Client: The target is the cytochrome c oxidase assembly factor Coa1 family protein from Empedobacter stercoris.

Target sequence: MNRLTSNSDVMKHAMNIINHNPEIRQKLGTDIETDGMYIGNISISNNKGEANITVPIKGTKGTGSAIIVGKKEFDKWIYEKIAVQIDETGEVIQIEKVKE

Starting antibody Fv: VH: EVQLVESGAEVKKPGASVKVSCKASGYTFTSYAIHWVRQAPGQRLEWMGWIAARTGETKYSQKFQDRVTITRDTSASTAYMELSSLRSEDTAIYYCARQIKPQKRPPFTLRRRALAYWGQGTLVTVSS VL: QSALTQPASVSGSPGQSITISCTGTSSDVDLFVSVSWFQQHPGKAPKLMLYDVDVRPSGVSSRFSGSKSGNTASLTISGLQAEDEADYYCSSTDENDPPVFGGGTKLTVL

Predicted starting complex, target first:
């Protein structure tokens, strides 16, 4: 499966946001990194793209999954959802949402 | 195999408290929250709260938050639910439960973890 | 607050298929809500039969299947057997809301 530079940008942006979120840091700790291959789809065609992926993540205090849903328009990613689900509790922490 | 074994039945008077235990085995206790769910006679199942076994963090149903305390002892792999100021309508079977092991497969954006493992239930009877 | 509505009872004969419905009143049942089904025999703890609408846990017979259309989830039991006689509960959650259980459906096998 070929991955473009935009795929790396999506993951990099999401992991940066996750590592700076205080609530996620309280649950998973620090140094949160991906813990396996993502599942789902990232598609990019010209200046448009879609992402709907889940990737396992781990930190110093626990594990979970990052959920990333978004669209790319004119080289910018617009996120409908960036969320983390905590493995132990099933709790979902929303970081980015289109509306409240 | 995952097992949750609860303490025995209790008979209580109104105004008393009850503490039900739930001993877990067959998995790493600190990897999963323990949930508490009750069922009054002829009624639907009613979620009361959970405890994160690793940290001791709790979340309670708004209905019970003023009267329920959920704790755990990690060295004993045991969770506890205490319900205070008992009333006759608290007569119910009290279950502990644990979620199914996570699966990370499409299609999904968010998935709820179903309660797959249940204790045998503890009957608490509140009568004068 | 979400409410889940189930028929109070359904019945069927051995070998038949039956369907139990679970209808939500929440407007957003689609993206972030999963539906689970529990079987409960008298005096026993609930047993998870299906989760995430149509996923069977290990050890659950393939006679049990699930589906969802709009705001209604369905449990279908094919090839009814006497041991299927029990109460059946649906359960659903919205994002971070506590789980909600349906009122239950008593299945009688005639």

Consultant: Every structure and binding outcome here is a computer prediction rather than a measurement.

Client: Numbering each chain sequentially, with H: for heavy, L: for light and no prefix for the target, what does H:Y32S do?

Consultant: H:Y32 is in CDR-H1, and its contacts are unknown because the starting antibody has no reliable placement on the target. Predicted binding is about the same with serine, and the placement stays uncertain.

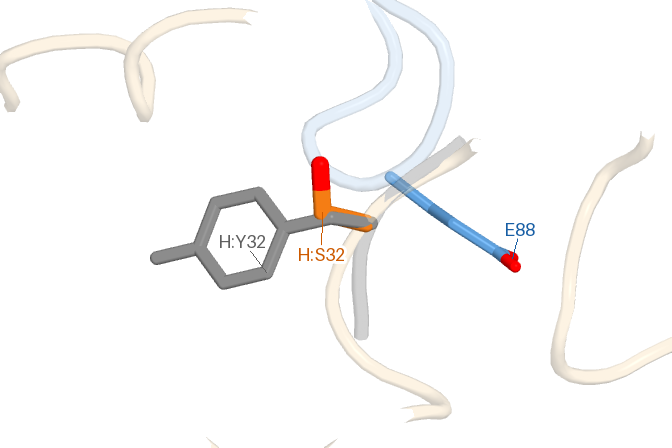
H:Y32S is shown near E88, with the old side chain gray, the new one orange and target residues blue. The close-ups each come from a single predicted structure, whose polar contacts are dashed; the description keeps to bonds found in a majority of the models.

Client: What about H:R54Y, in CDR-H2?

Consultant: The arginine's partners are likewise unknown. This mutation is expected to hurt. It trades a positive charge for an aromatic ring, but there is no dependable structure to explain the loss.

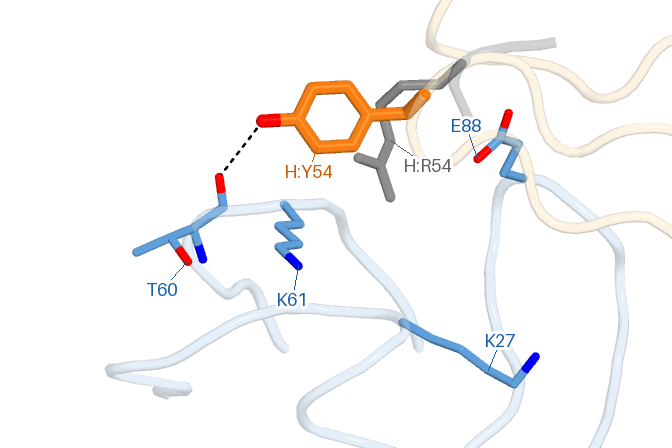
H:R54Y is shown with target residues K27, T60, K61 and E88.

Client: And H:R113N, in CDR-H3?

Consultant: No contacts can be assigned to H:R113, and replacing it leaves predicted binding essentially unchanged. The shorter, neutral asparagine makes no lasting contact with the target.

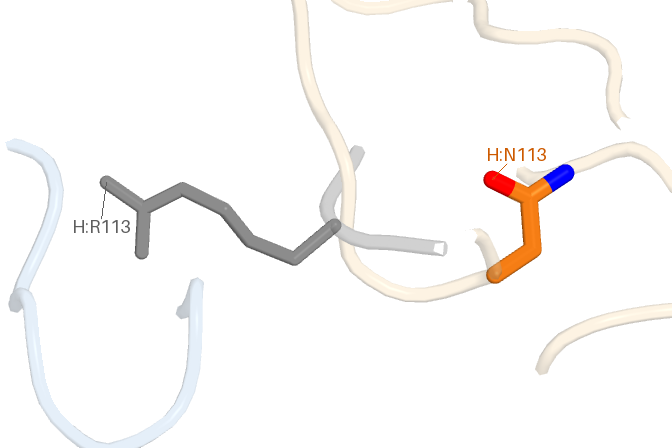
H:R113N is shown with the old binder laid onto the new pose and no target residue nearby.

Client: Suppose a candidate carries H:R105K/H:R113Y.

Consultant: Neither CDR-H3 arginine has a known partner. The pair makes no real difference to predicted binding, and where this candidate sits is unresolved.

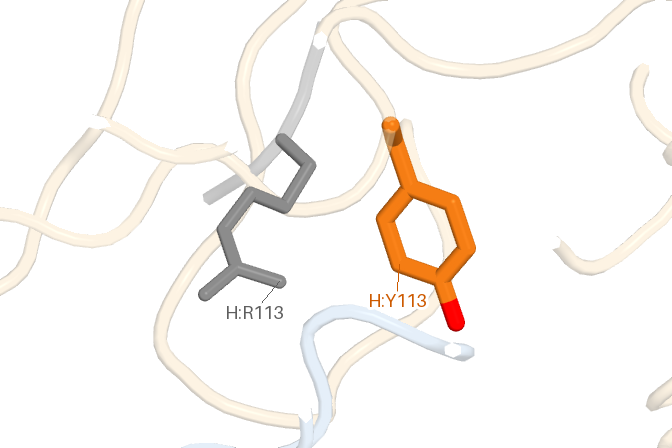
H:R113Y from this pair is shown with the old binder overlaid on the new pose and no target residue in range.

Client: How does H:F108Q fare?

Consultant: What this CDR-H3 phenylalanine touches is unclear. Predicted binding holds level. The polar glutamine finds no steady partner, and the starting design remains the running best.

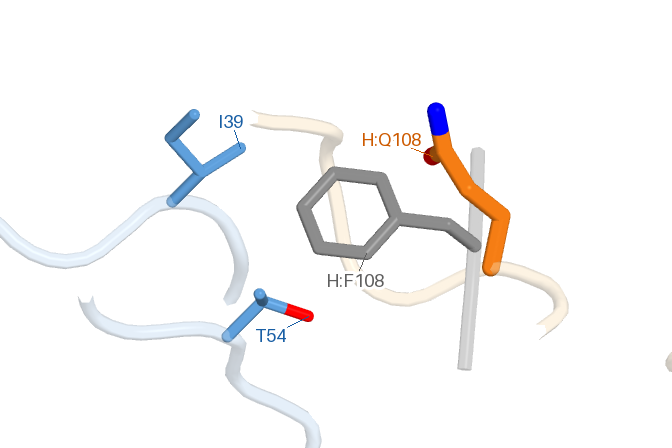
H:F108Q is shown beside the target's I39 and T54.

Client: What does H:R113Y do alone?

Consultant: Again the arginine's contacts are undefined. Predicted binding is reduced, with no trustworthy pose to say why. Lost charge alone seems an unlikely cause, since asparagine is tolerated here, and the penalty does not show when H:R105K accompanies the tyrosine.

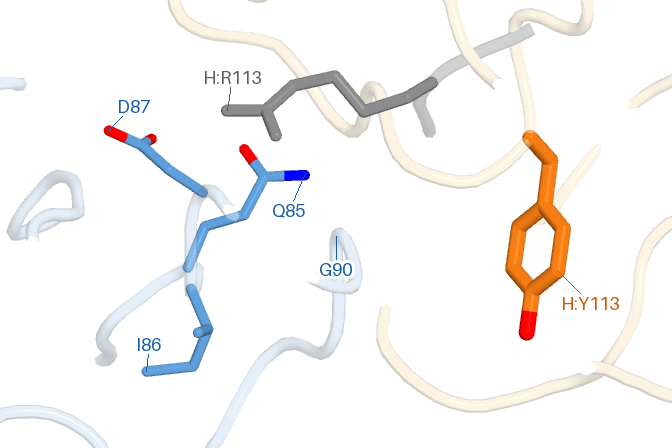
H:R113Y is shown with target residues Q85, I86, D87 and G90.

Client: And H:R105K alone?

Consultant: H:R105 cannot be placed against the target in the running best. With lysine, predicted binding is much the same. The new side chain keeps the positive charge and only grazes I39.

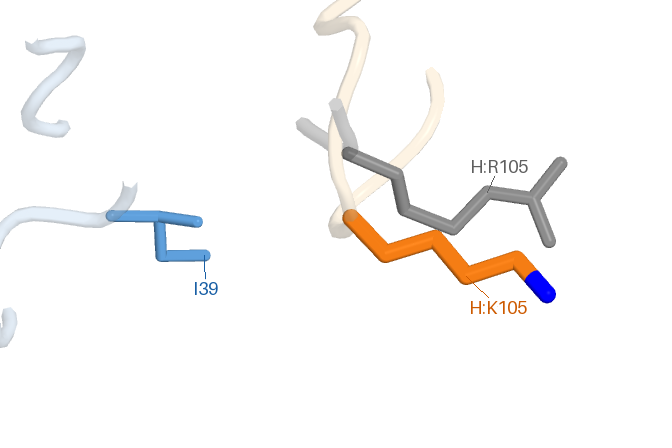
H:R105K is shown next to the target's I39.

Client: What happens with H:A52Y?

Consultant: This CDR-H2 alanine has no established contacts. Tyrosine is expected to hurt. The much larger side chain might crowd the loop, but the complex is too uncertain to confirm that.

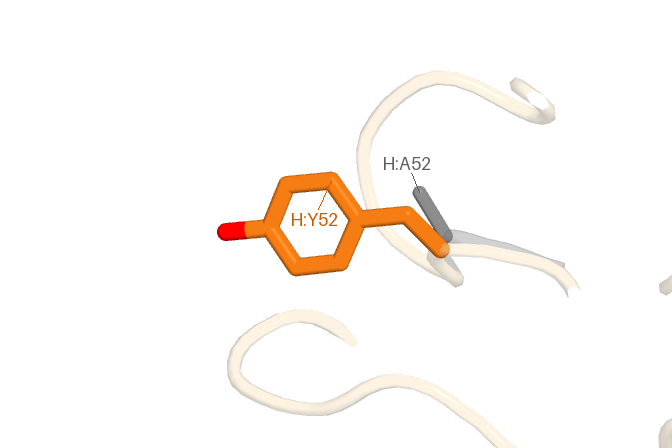
H:A52Y is shown with the old binder superposed on the new pose and no target residue close by.

Client: What about H:S31G, in CDR-H1?

Consultant: The serine's partners are undetermined, and removing its side chain has no clear effect on predicted binding. The antibody still lacks a settled position.

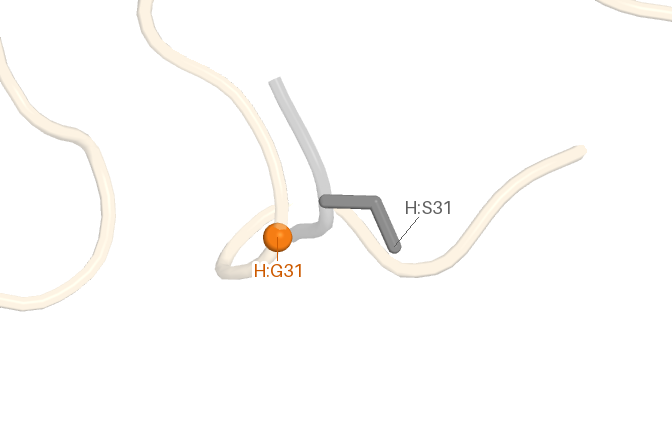
H:S31G is shown with no target residue near enough to draw.

Client: On the light chain, how does L:F32D do?

Consultant: L:F32 lies in CDR-L1, its contacts also unknown. Predicted binding is about unchanged, despite the switch from an aromatic ring to an acid, and the pose stays in doubt.

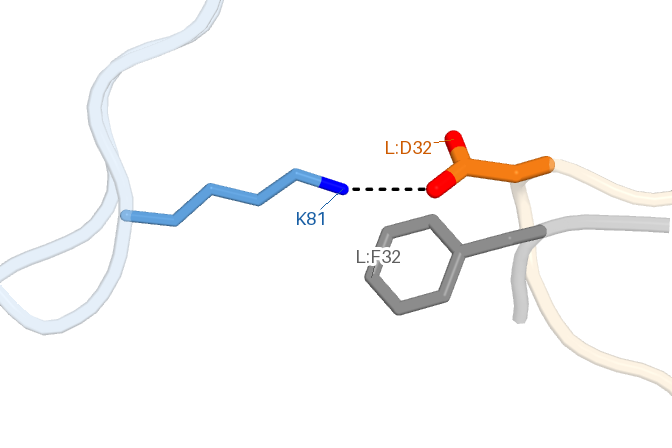
L:F32D is shown with the target's K81.

Client: And H:F108G?

Consultant: This is the same CDR-H3 phenylalanine, with no assignable contacts. Predicted binding is greatly improved, and this candidate becomes the running best. The antibody now has a defined pose, in which the backbone of H:G108 hydrogen-bonds to T54, on a target strand. Glutamine also removes the ring yet brings no gain, so the likely explanation is particular to glycine. Its lack of a side chain, or its wider range of backbone angles, may let the loop lie close against the strand.

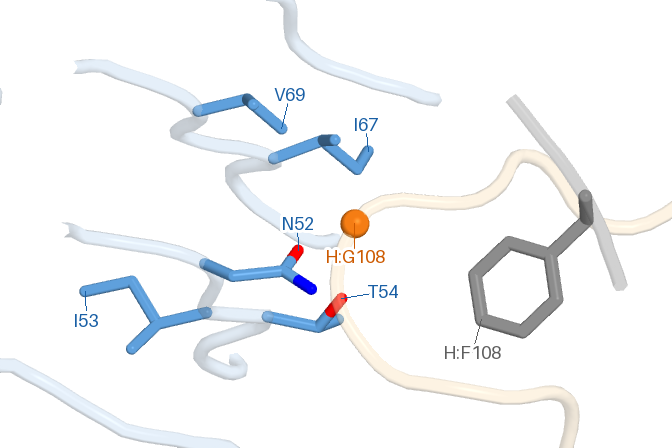
H:F108G is shown with target residues N52, I53, T54, I67 and V69, the old binder laid onto the new pose.

Client: Building on that, what does H:L110Y/L:D97N do?

Consultant: H:L110, in CDR-H3, rests against I67, Q85 and V92, while L:D97, in CDR-L3, has no stable contact. The pair is expected to help, and both mutations join the running best. H:Y110 lies against I67, K81, A83 and V92 and hydrogen-bonds to Q94, while L:N97 remains unengaged. Tyrosine plausibly suits this patch because its ring covers hydrophobic side chains while its hydroxyl can reach a polar neighbor. Neither mutation appears alone, though, so the credit belongs to the pair.

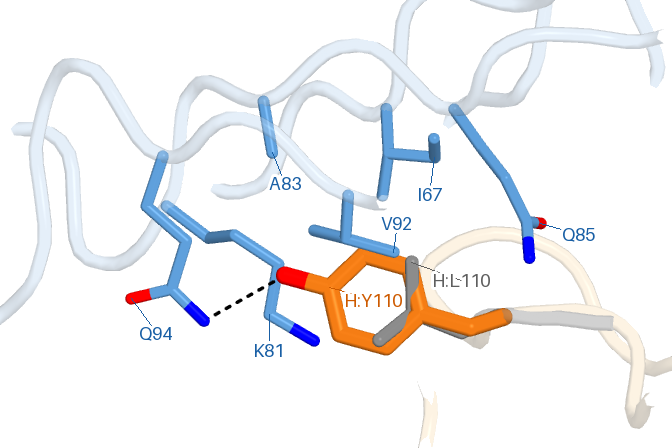
H:L110Y is shown among target residues I67, K81, A83, Q85, V92 and Q94.

Client: How about H:E57P?

Consultant: H:E57, in CDR-H2, forms a salt bridge with K27 but also sits near the negatively charged E91. Predicted binding hardly moves, so the running best keeps glutamate. Proline makes no persistent contact, and giving up an attraction and a repulsion together may roughly cancel out.

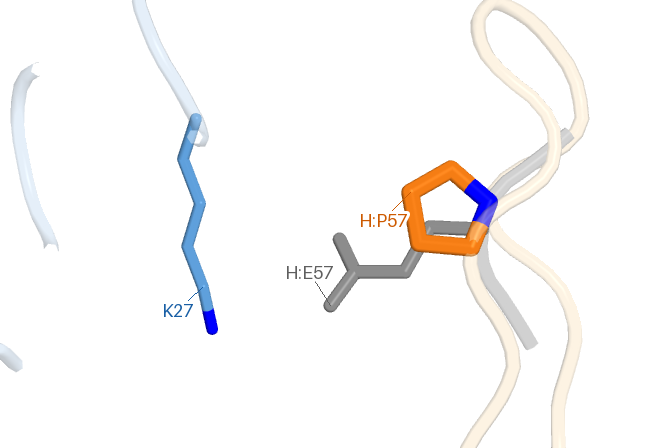
H:E57P is shown with the target's K27.

Client: What does H:P106R do?

Consultant: H:P106, in CDR-H3, has no regular contact with the target. Arginine improves predicted binding and is carried forward. H:R106 hydrogen-bonds to T54 through its backbone. Its neighbor H:R105 gains packing against T54 and P56 and a hydrogen bond to S65. In exchange, H:P107 loses its contact with I53, and H:G108 loses a backbone hydrogen bond to K81. Proline restricts the backbone and has no amide hydrogen to donate, so the benefit may come from letting the loop resettle more than from adding a charge.

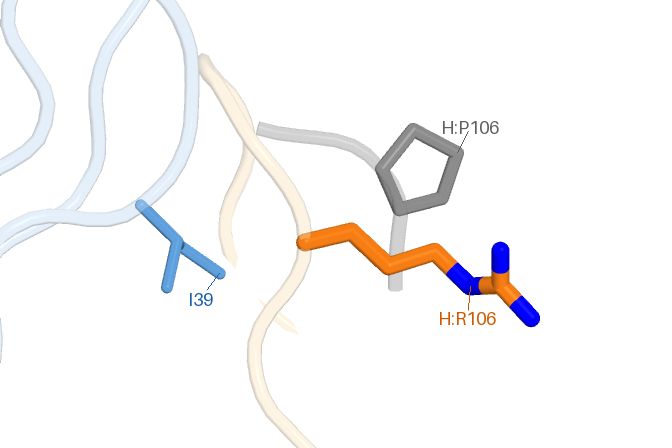
H:P106R is shown near the target's I39.

Client: And H:Y32F/H:K104R?

Consultant: H:Y32 just brushes E88, and H:K104, in CDR-H3, has no steady partner. Both changes are conservative, yet predicted binding is reduced, and neither is kept. H:F32 lightly touches D87 and E88, while H:R104 stays unengaged. Elsewhere, H:R105 loses a salt bridge with D87 and meets I39, and H:R113 gains packing against D87. These shifts do not establish a cause, or which mutation is responsible.

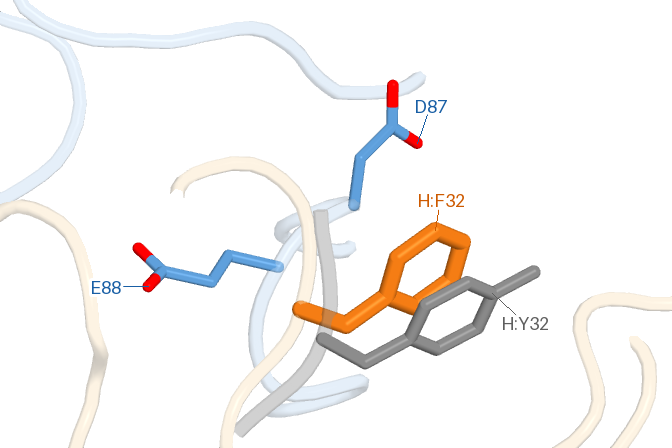
H:Y32F is shown with target residues D87 and E88.

Client: What about L:D30E?

Consultant: L:D30, in CDR-L1, makes no consistent target contact. The mutation is expected neither to help nor to hurt, so the running best stands. Glutamate finds no partner either, though H:T109 gains a backbone hydrogen bond to T54 and H:R105 again loses its salt bridge with D87. Losing that bridge therefore need not reduce predicted binding.

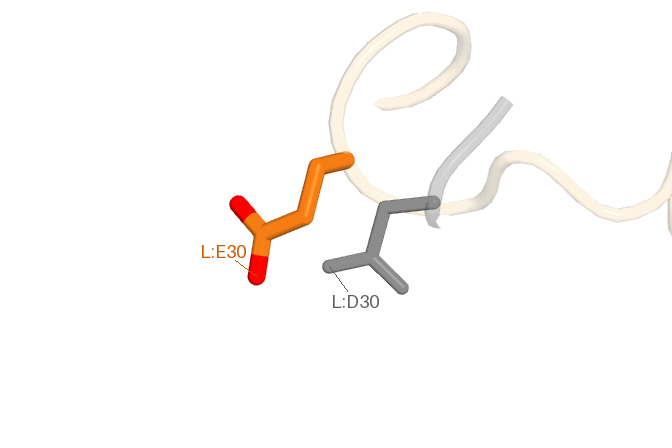
L:D30E is shown with no target residue within drawing distance.

Client: Which design is best overall?

Consultant: It is the one carrying H:P106R/H:F108G/H:L110Y/L:D97N. Its predicted binding is greatly improved over the start, and its interface is modelled with confidence.

Final sequence: VH: EVQLVESGAEVKKPGASVKVSCKASGYTFTSYAIHWVRQAPGQRLEWMGWIAARTGETKYSQKFQDRVTITRDTSASTAYMELSSLRSEDTAIYYCARQIKPQKRRPGTYRRRALAYWGQGTLVTVSS VL: QSALTQPASVSGSPGQSITISCTGTSSDVDLFVSVSWFQQHPGKAPKLMLYDVDVRPSGVSSRFSGSKSGNTASLTISGLQAEDEADYYCSSTDENNPPVFGGGTKLTVL

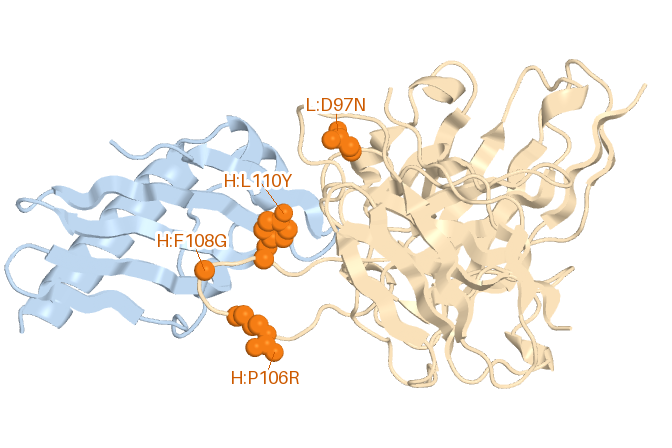
The whole final complex is shown with the target pale blue, the binder pale orange and side chains that differ from the start as orange spheres.

Client: So what does this target want from a binder?

Consultant: The predictions favor a CDR-H3 whose backbone can reach the strand at T54, with glycine at H:108 and arginine rather than proline at H:106. Between them, H:P107 fits against I39, G40 and N52. The long side chain of H:R105 suits a mixed surface of T54, P56, S65 and acidic D87. H:110 appears to want a large side chain with a hydrophobic face. In the final design its tyrosine, adopted together with L:D97N, covers I67, Q85 and V92, without the bond to Q94. The backbone of H:R111 hydrogen-bonds to Q85, and H:R113 bonds to the backbone of D87.

The other loops hold the stretch from E88 to V92. H:A33, H:A53 and H:R54 make backbone hydrogen bonds to E88, and the aromatic H:W50 lies on T89 and E91. L:E95 and L:N96 meet V92. The salt bridge from H:E57 to K27 seems dispensable.

The predictions argue against H:Y32F/H:K104R, and against introducing tyrosine alone at H:52, H:54 or H:113, although those three results come from the uncertain starting pose. They most clearly favor freeing the CDR-H3 backbone to hydrogen-bond with the target's strand.